# A nanobody against a Flaviflexus glutaredoxin family protein

Our target was a glutaredoxin family protein from Flaviflexus. The site spanned a helix rich in glutamates, a neighbouring strand and the residues around them.

Here is the target: MYTLVVRQGCHLCEQAEISLSQLESETGLEWRSVDIDSDTRLASYSDILPVLLEGEKMKASLTSSKAALARATRPGMITRIKNSLQLN

And here is the starting binder, a nanobody: QVQLQESGGGLVQAGGSLRLSCTTSGRTSNFAMSSWFRQAPGEEREFVGAIFWSGGNTYYADSVKGRFTISRDNAKNTFYLQMNSLKTEDTAVYYCAARRLRGSIYSDRYDYWGQGTQVTVSS

The two are predicted to dock like this:
């Protein structure tokens, strides 16, 4: 489960939500969003929005790129190389 | 409880235009994003476009960009999909959906979906 930290009216945040919606439709990615201004514990993220979290771990920030978000939500590159070469 | 209902589907010739409506009932004050999806027989559901309620910004899939336009009418609790320059590959059931963003760590996990309206584009 991934959480996207956003602010209402943030253009980059909106683009990231669209990218995650597309990834959800393509891969079954599970995600949700949270409004930074509704939780004071998130205030430290305000300068780097949007922020993608897995649990409490930051996976991405300051990006709406579908490719970057896809990479941040997949197994590491070593796992991908092994699968491509069928060395698992 | 929130209900979404699409209308305006039908048969149209390629190159033509059609306007879909999505009307909401019940409590609608918490929507963050409303969107259109479509699904052709035997295919996965495809994102078409979205509108964010806070600023009215719109976003579109590449396959429809420049041909489709999303707008809203807050007074009628309705948002629209204007489809121009229709192609046979636009034939699908079109669904409207909405997602809420709440004042917590997590959004409301309920997506609200309409029942779908058929759009058929003939050559």
């Amino acid at each position: 489960m991934y959480t996207l930290v956003v602010r209402q009216g943030c253009h980059l945040c909106e683009q990231a939500e669209i990218s995650l919606s597309q990834l959800e439709s393509e891969t079954g990615l599970e995600w949700r969003s949270v409004d930074i201004d509704s939780d004071t514990r998130l205030a430290s993220y305000s300068d780097i929005l949007p922020v993608l979290l897995e649990g409490e771990k930051m996976k991405a920030s300051l990006t709406s790129s579908k490719a970057a978000l896809a990479r941040a939500t997949r197994p590491g590159m070593i796992t991908r190389i092994k699968n491509s070469l069928q060395l698992n | 409880q929130v209900q979404l209902q699409e209308s305006g589907g039908g048969l149209v010739q390629a190159g033509g235009s059609l306007r879909l409506s999505c009307t909401t009932s019940g409590r609608t004050s918490n929507f963050a994003m409303s969107s259109w999806f479509r699904q052709a027989p035997g295919e996965e559901r495809e994102f078409v476009g979205a509108i964010f309620w806070s600023g009215g910004n719109t976003y579109y899939a590449d396959s429809v960009k420049g041909r489709f336009t999303i707008s809203r009418d807050n007074a009628k609790n309705t948002f629209y999909l204007q489809m121009n320059s229709l192609k046979t590959e636009d034939t699908a059931v079109y669904y409207c959906a909405a997602r809420r963003l709440r004042g917590s760590i997590y959004s409301d996990r309920y997506d609200y979906w309409g029942q779908g309206t058929q759009v058929t584009v003939s050559s």

Every structure and binding effect here was predicted by computation, and none was measured. Numbering runs sequentially along each chain and follows no antibody scheme. Each variant was built on the best design so far, which I'll call the baseline.

## CDR2 on the helix, CDR3 on the strand

We began with Y59L, in CDR2. The tyrosine had hydrogen-bonded to target H11 and E14 and rested against Q15 and I18. The mutation was predicted to reduce affinity sharply, and no reliable pose emerged. Presumably leucine could not replace the ring and hydroxyl in this setting.

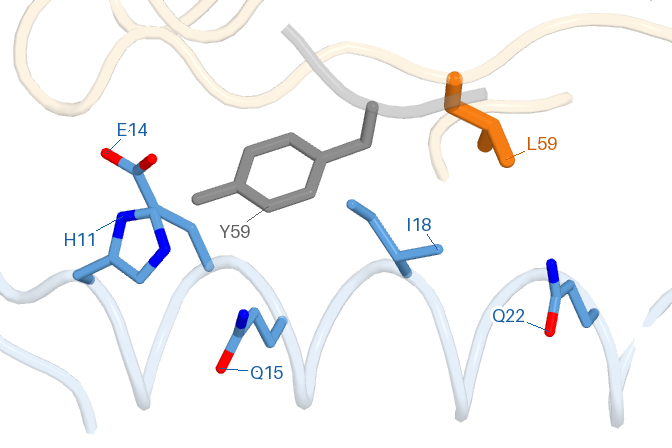
Y59L, with the old side chain gray, the new one orange, and target H11, E14, Q15, I18 and Q22 blue. Only one of the repeated predictions is pictured each time, with dashes for its possible hydrogen bonds; a bond that most other predictions lack is treated as absent in the text.

Next came M33D in CDR1 with R99H in CDR3. The methionine had grazed target I18 and S21, while the arginine had formed a salt bridge with E24 and leaned on W31. Against the baseline, the pair conferred greatly diminished predicted binding. The pose was uncertain, but losing a positive charge and adding a negative one may have suited the acidic helix poorly.

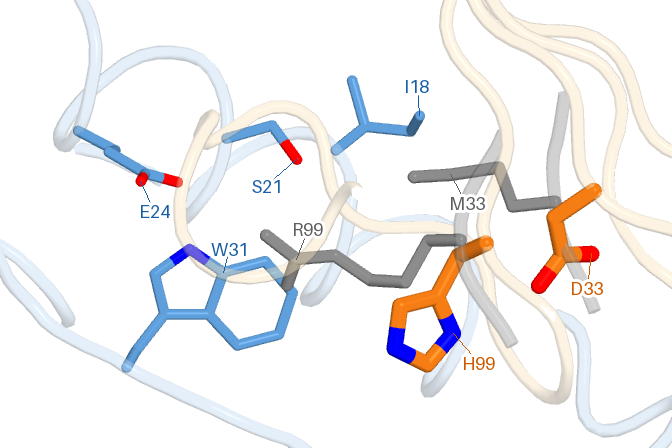
M33D and R99H, laid onto the baseline pose beside target I18, S21, E24 and W31.

Another variant combined R99V, at that same arginine, with L101T, whose leucine had lain against target Q8, S33, V34 and D35. The modelled complex showed badly impaired binding and no dependable arrangement. Either shorter side chain might have lacked the necessary reach.

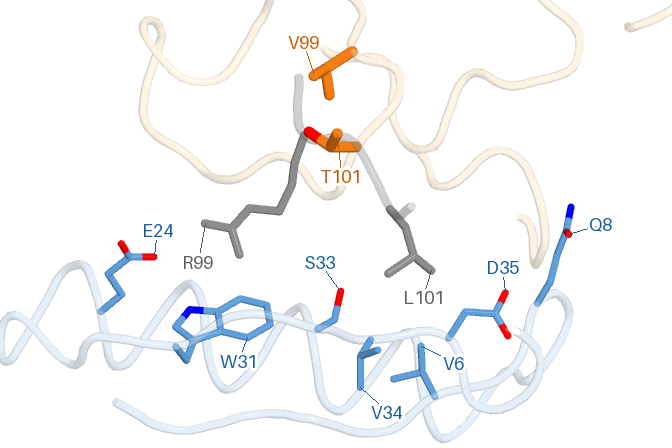
R99V and L101T near target E24, W31, S33, V34 and D35.

Then Y59A removed the tyrosine from the helix, and G103P replaced a CDR3 glycine that had brushed target S38. This binder was predicted to fall far short of the baseline and could not be placed reliably. Lost ring contacts or a loop stiffened by proline could have been responsible.

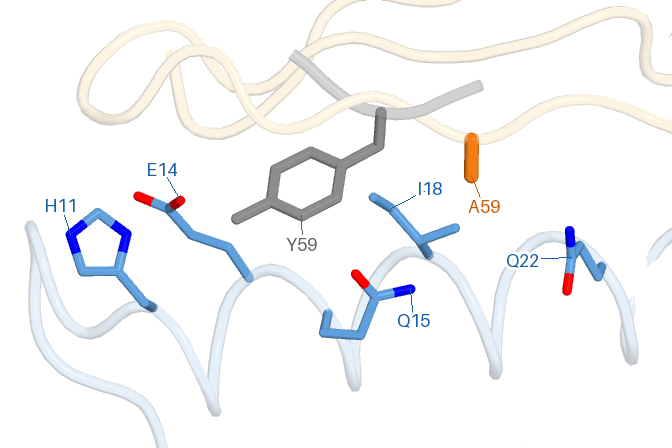
Y59A beside target H11, E14, Q15 and I18.

F52R changed a CDR2 ring that had covered target E14, E17 and I18. With it came S104H, at a CDR3 serine skimming V34 and S38. Together they were strongly affinity-reducing in the prediction, leaving the pose unresolved. Arginine might seem natural near glutamates, but perhaps it could not replace the flat hydrophobic surface.

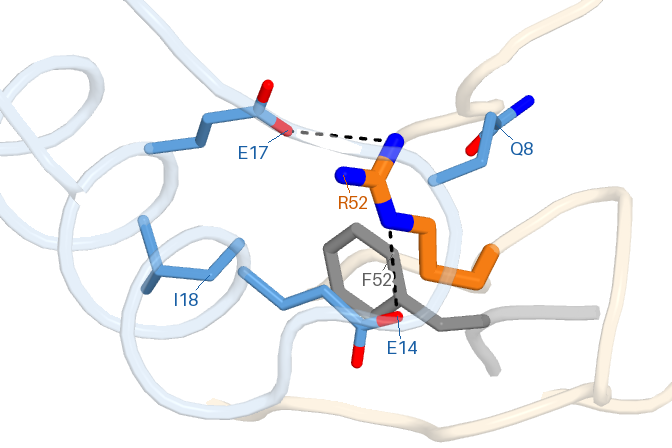
F52R beside target Q8, E14, E17 and I18.

Y59G removed the helix-facing side chain altogether, and S107E replaced a CDR3 serine hydrogen-bonded to the backbone of target S33. Judged against the baseline, they conferred greatly improved predicted binding, and both were carried forward.

Binder G59 only grazed target I18, and E107 had no lasting contact. In the framework, however, F47 gained packing against target S21 and a backbone hydrogen bond to S25, and Y60 gained one to Q22. Glycine may have let the framework settle closer in a way leucine and alanine did not, though we cannot separate its effect from that of S107E.

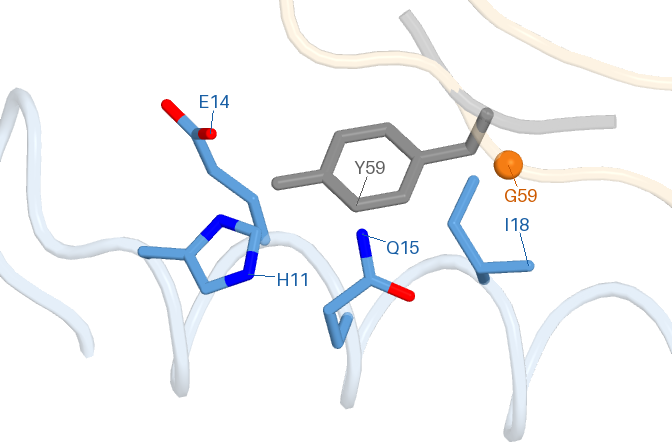
Y59G beside target H11, E14, Q15 and I18.

## The helix glutamates and the strand edge

A32H in CDR1 and G55T in CDR2 changed two residues with no persistent target contact. Following these mutations, the complex showed improved predicted binding, and this became the baseline.

Binder H32 hydrogen-bonded to target E17, while T55 hydrogen-bonded to E14 and touched G9. The pose also shifted, bringing binder L101 against target V6 and D35 and pairing the backbone of binder R102 with D35. Giving the glutamates hydrogen-bond donors plausibly helped, though neither mutation was tried alone.

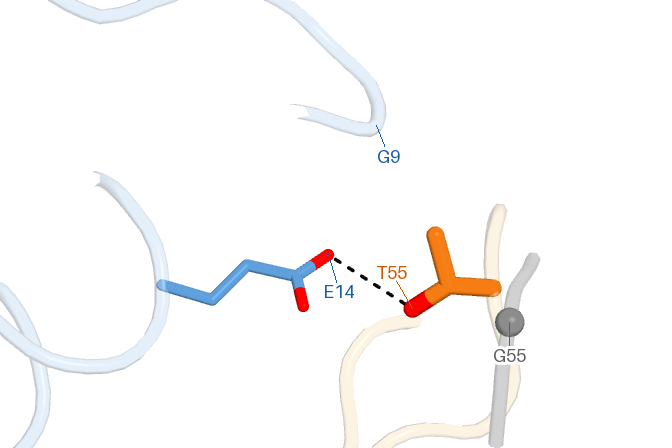
G55T beside target G9 and E14.

L101M replaced the leucine then nestled among target V6, Q8, S33, V34 and D35. This binder roughly matched the baseline in predicted binding and was not kept. Methionine retained only V6 and D35, suggesting that a hydrophobic chain reaching those two was enough.

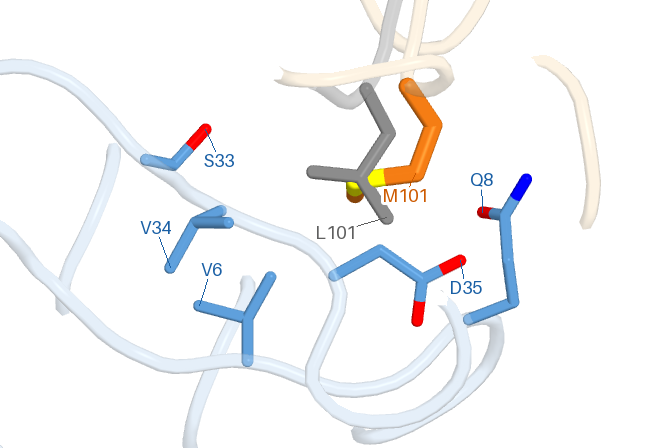
L101M among target V6, Q8, S33, V34 and D35.

G103S and Y106E altered lightly engaged CDR3 positions: the glycine had brushed target V34, S38 and D39, and the tyrosine R32. The variant was about affinity-neutral in the prediction, so the baseline stood. Serine just reached S38 and glutamate just reached R32, probably too loosely to matter.

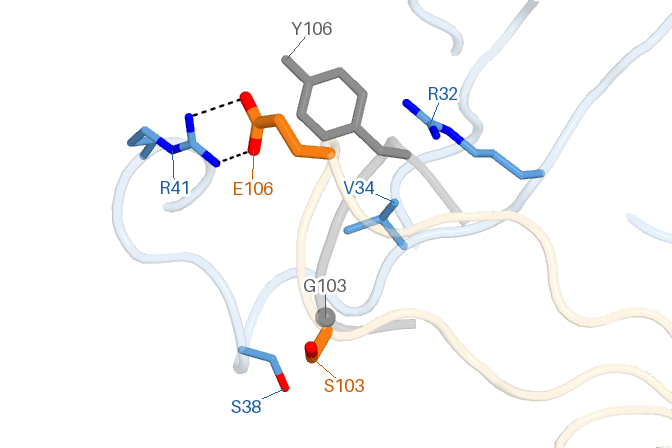
G103S and Y106E near target R32, V34, S38 and R41.

Now consider F52D with L101D, which replaced the ring over target E14, E17 and I18 and the leucine beside V6 and the strand. Relative to the baseline, they conferred much weaker predicted binding, with no trustworthy pose. Each put a negative charge near target acids, so repulsion may have compounded the loss of hydrophobic packing.

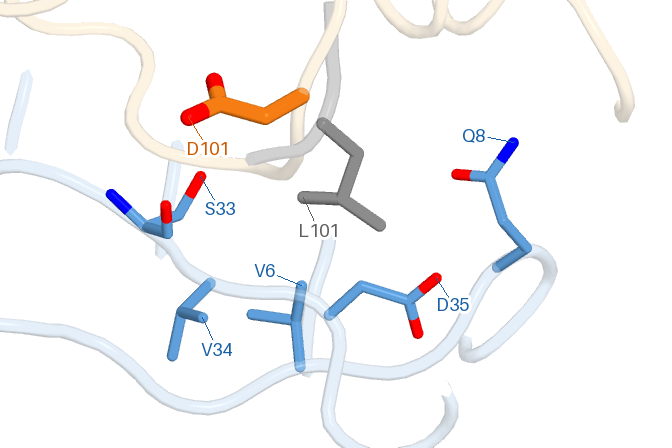
L101D, laid onto the baseline pose among target V6, Q8, S33, V34 and D35.

R102L changed a CDR3 arginine that had held target D35 backbone to backbone. Afterwards the modelled complex showed improved binding, and the leucine joined the baseline.

It lay against target R32 and V34, and its backbone bonded to both S33 and D35. Binder Y106 also gained target R41 and E56, although binder R99 lost its links to E17 and S33. Leucine probably seated the loop better along the strand, while removing a positive charge near target R32.

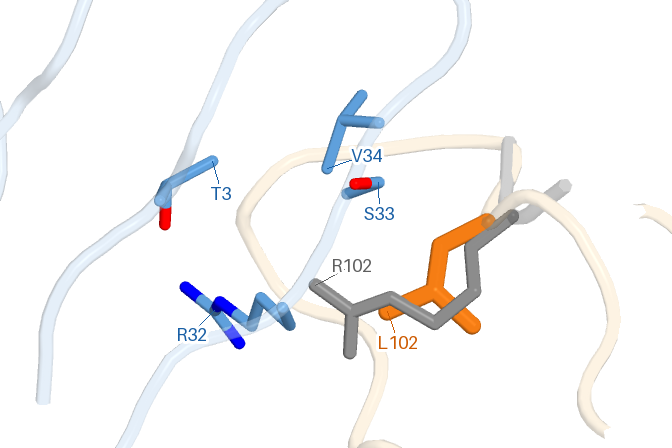
R102L beside target T3, R32, S33 and V34.

## Around CDR3 and across to the helix

I105V shortened a CDR3 side chain that had touched target V34 and L42 while its backbone bonded to R32. The binder was predicted to bind about as well as the baseline, and isoleucine stayed. Valine lost V34 but kept the other two and added a backbone hydrogen bond to target D39, perhaps an even trade.

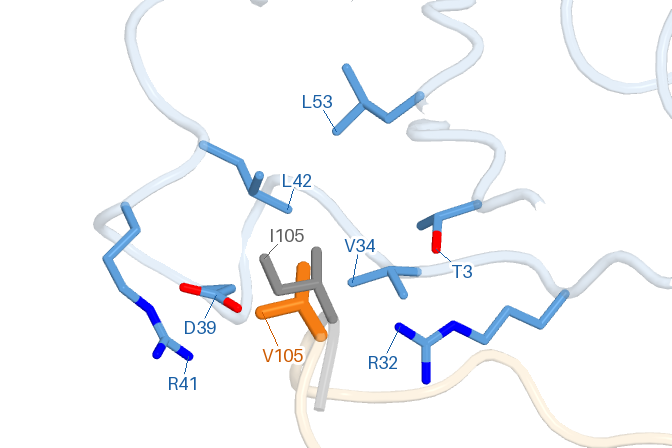
I105V near target R32, V34, D39, R41 and L42.

T55S trimmed the threonine on target G9 and E14, and L102R restored arginine where leucine had lain along the strand. The combination was computed to be affinity-reducing. Serine kept the E14 hydrogen bond without the packing, arginine only skimmed the strand, and binder I105 lost target V34 and L42. That fitted the earlier preference for leucine, though serine may have contributed.

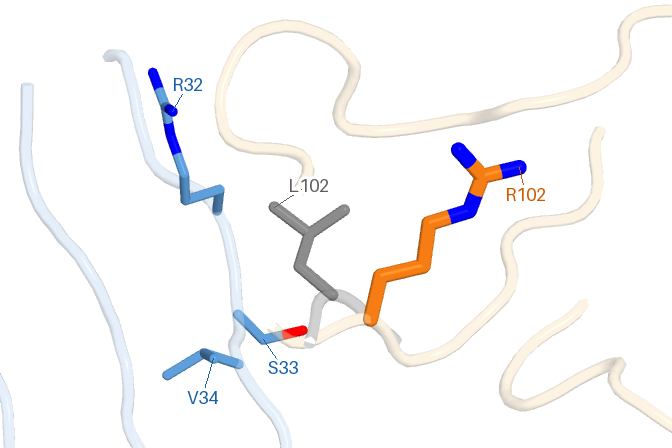
L102R beside target R32, S33 and V34.

H32N and F52N replaced the histidine bonded to target E17 and the ring across E14, E17 and I18. Against the baseline, they conferred severely diminished predicted binding. Binder N32 kept the hydrogen bond but lost its packing, and N52 touched only E14. Polar contact apparently could not make up for the rings.

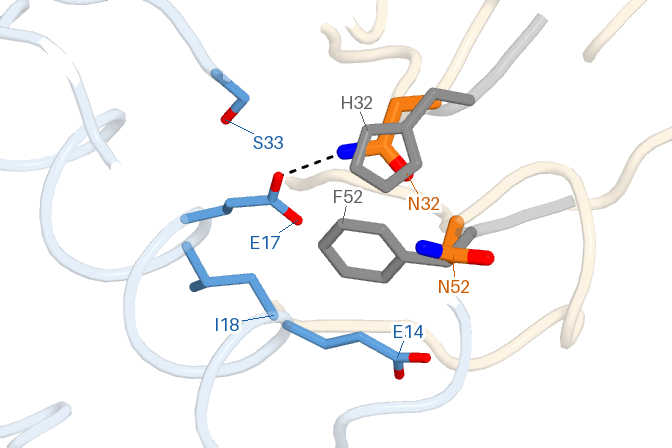
H32N and F52N near target E14, E17, I18 and S33.

F52N then appeared with R109Y. That CDR3 arginine had formed a salt bridge with target E24, bonded to the W31 backbone and rested on R32. Following these mutations, the complex showed impaired predicted binding. Tyrosine kept only R32, and asparagine again kept only E14. Both variants carrying F52N had lost ground, which pointed to the missing ring without isolating it.

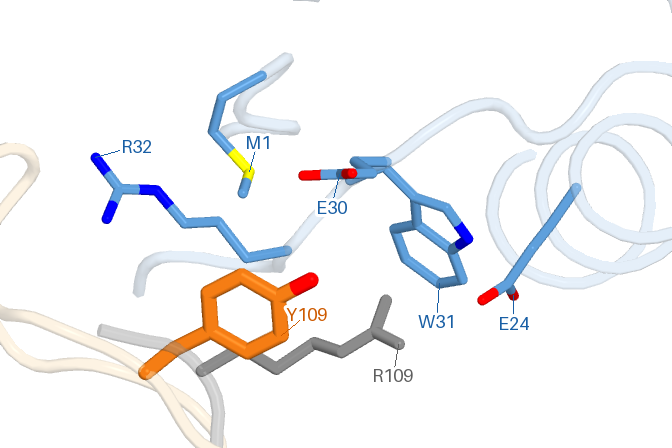
R109Y near target E24, E30, W31 and R32.

G103Y put a large ring where glycine had grazed target V34, S38 and D39. This binder came out about level with the baseline in predicted binding and was not adopted. Tyrosine settled against S38, suggesting that this edge offered room but little reward.

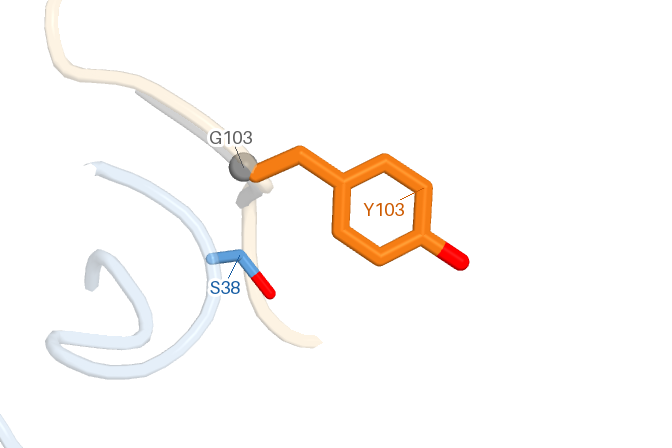
G103Y beside target S38.

## The whole interface

The best design carried A32H, G55T, Y59G, R102L and S107E. It was predicted to bind far better than the start, with a confidently modelled interface.

Here is its sequence: QVQLQESGGGLVQAGGSLRLSCTTSGRTSNFHMSSWFRQAPGEEREFVGAIFWSTGNTGYADSVKGRFTISRDNAKNTFYLQMNSLKTEDTAVYYCAARRLLGSIYEDRYDYWGQGTQVTVSS

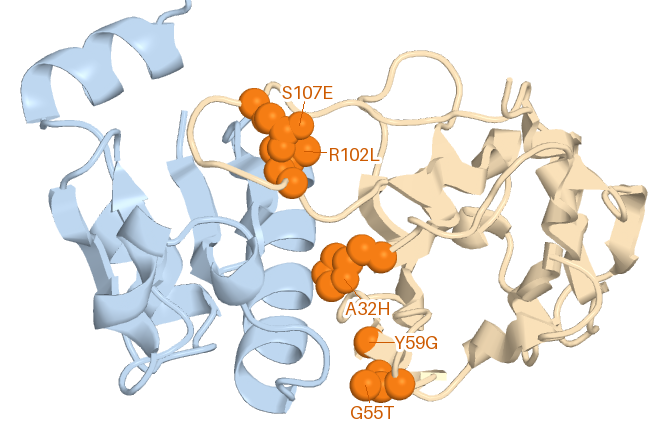
The final complex, with the target pale blue, the binder pale orange and side chains that differ from the start as orange spheres.

So what did this target want? On the helix, the predictions favored an aromatic ring at binder position 52, over target I18, flanked by donors that also packed: binder H32 on target E17 and binder T55 on target E14. Framework F47 covered the helix further along. Glycine at binder position 59 was favored together with E107, whereas leucine alone and alanine paired with P103 were not.

Along the strand, the predictions favored hydrophobic side chains at binder positions 101, 102 and 105, with L102 pairing its backbone with the target's and binder R109 reaching target E24. Position 103 tolerated serine or tyrosine without gain. The choices to avoid, though mostly seen in paired mutations, were new acids near the target's acids, shorter replacements for binder R99, arginine at 102, and polar or charged substitutes for F52.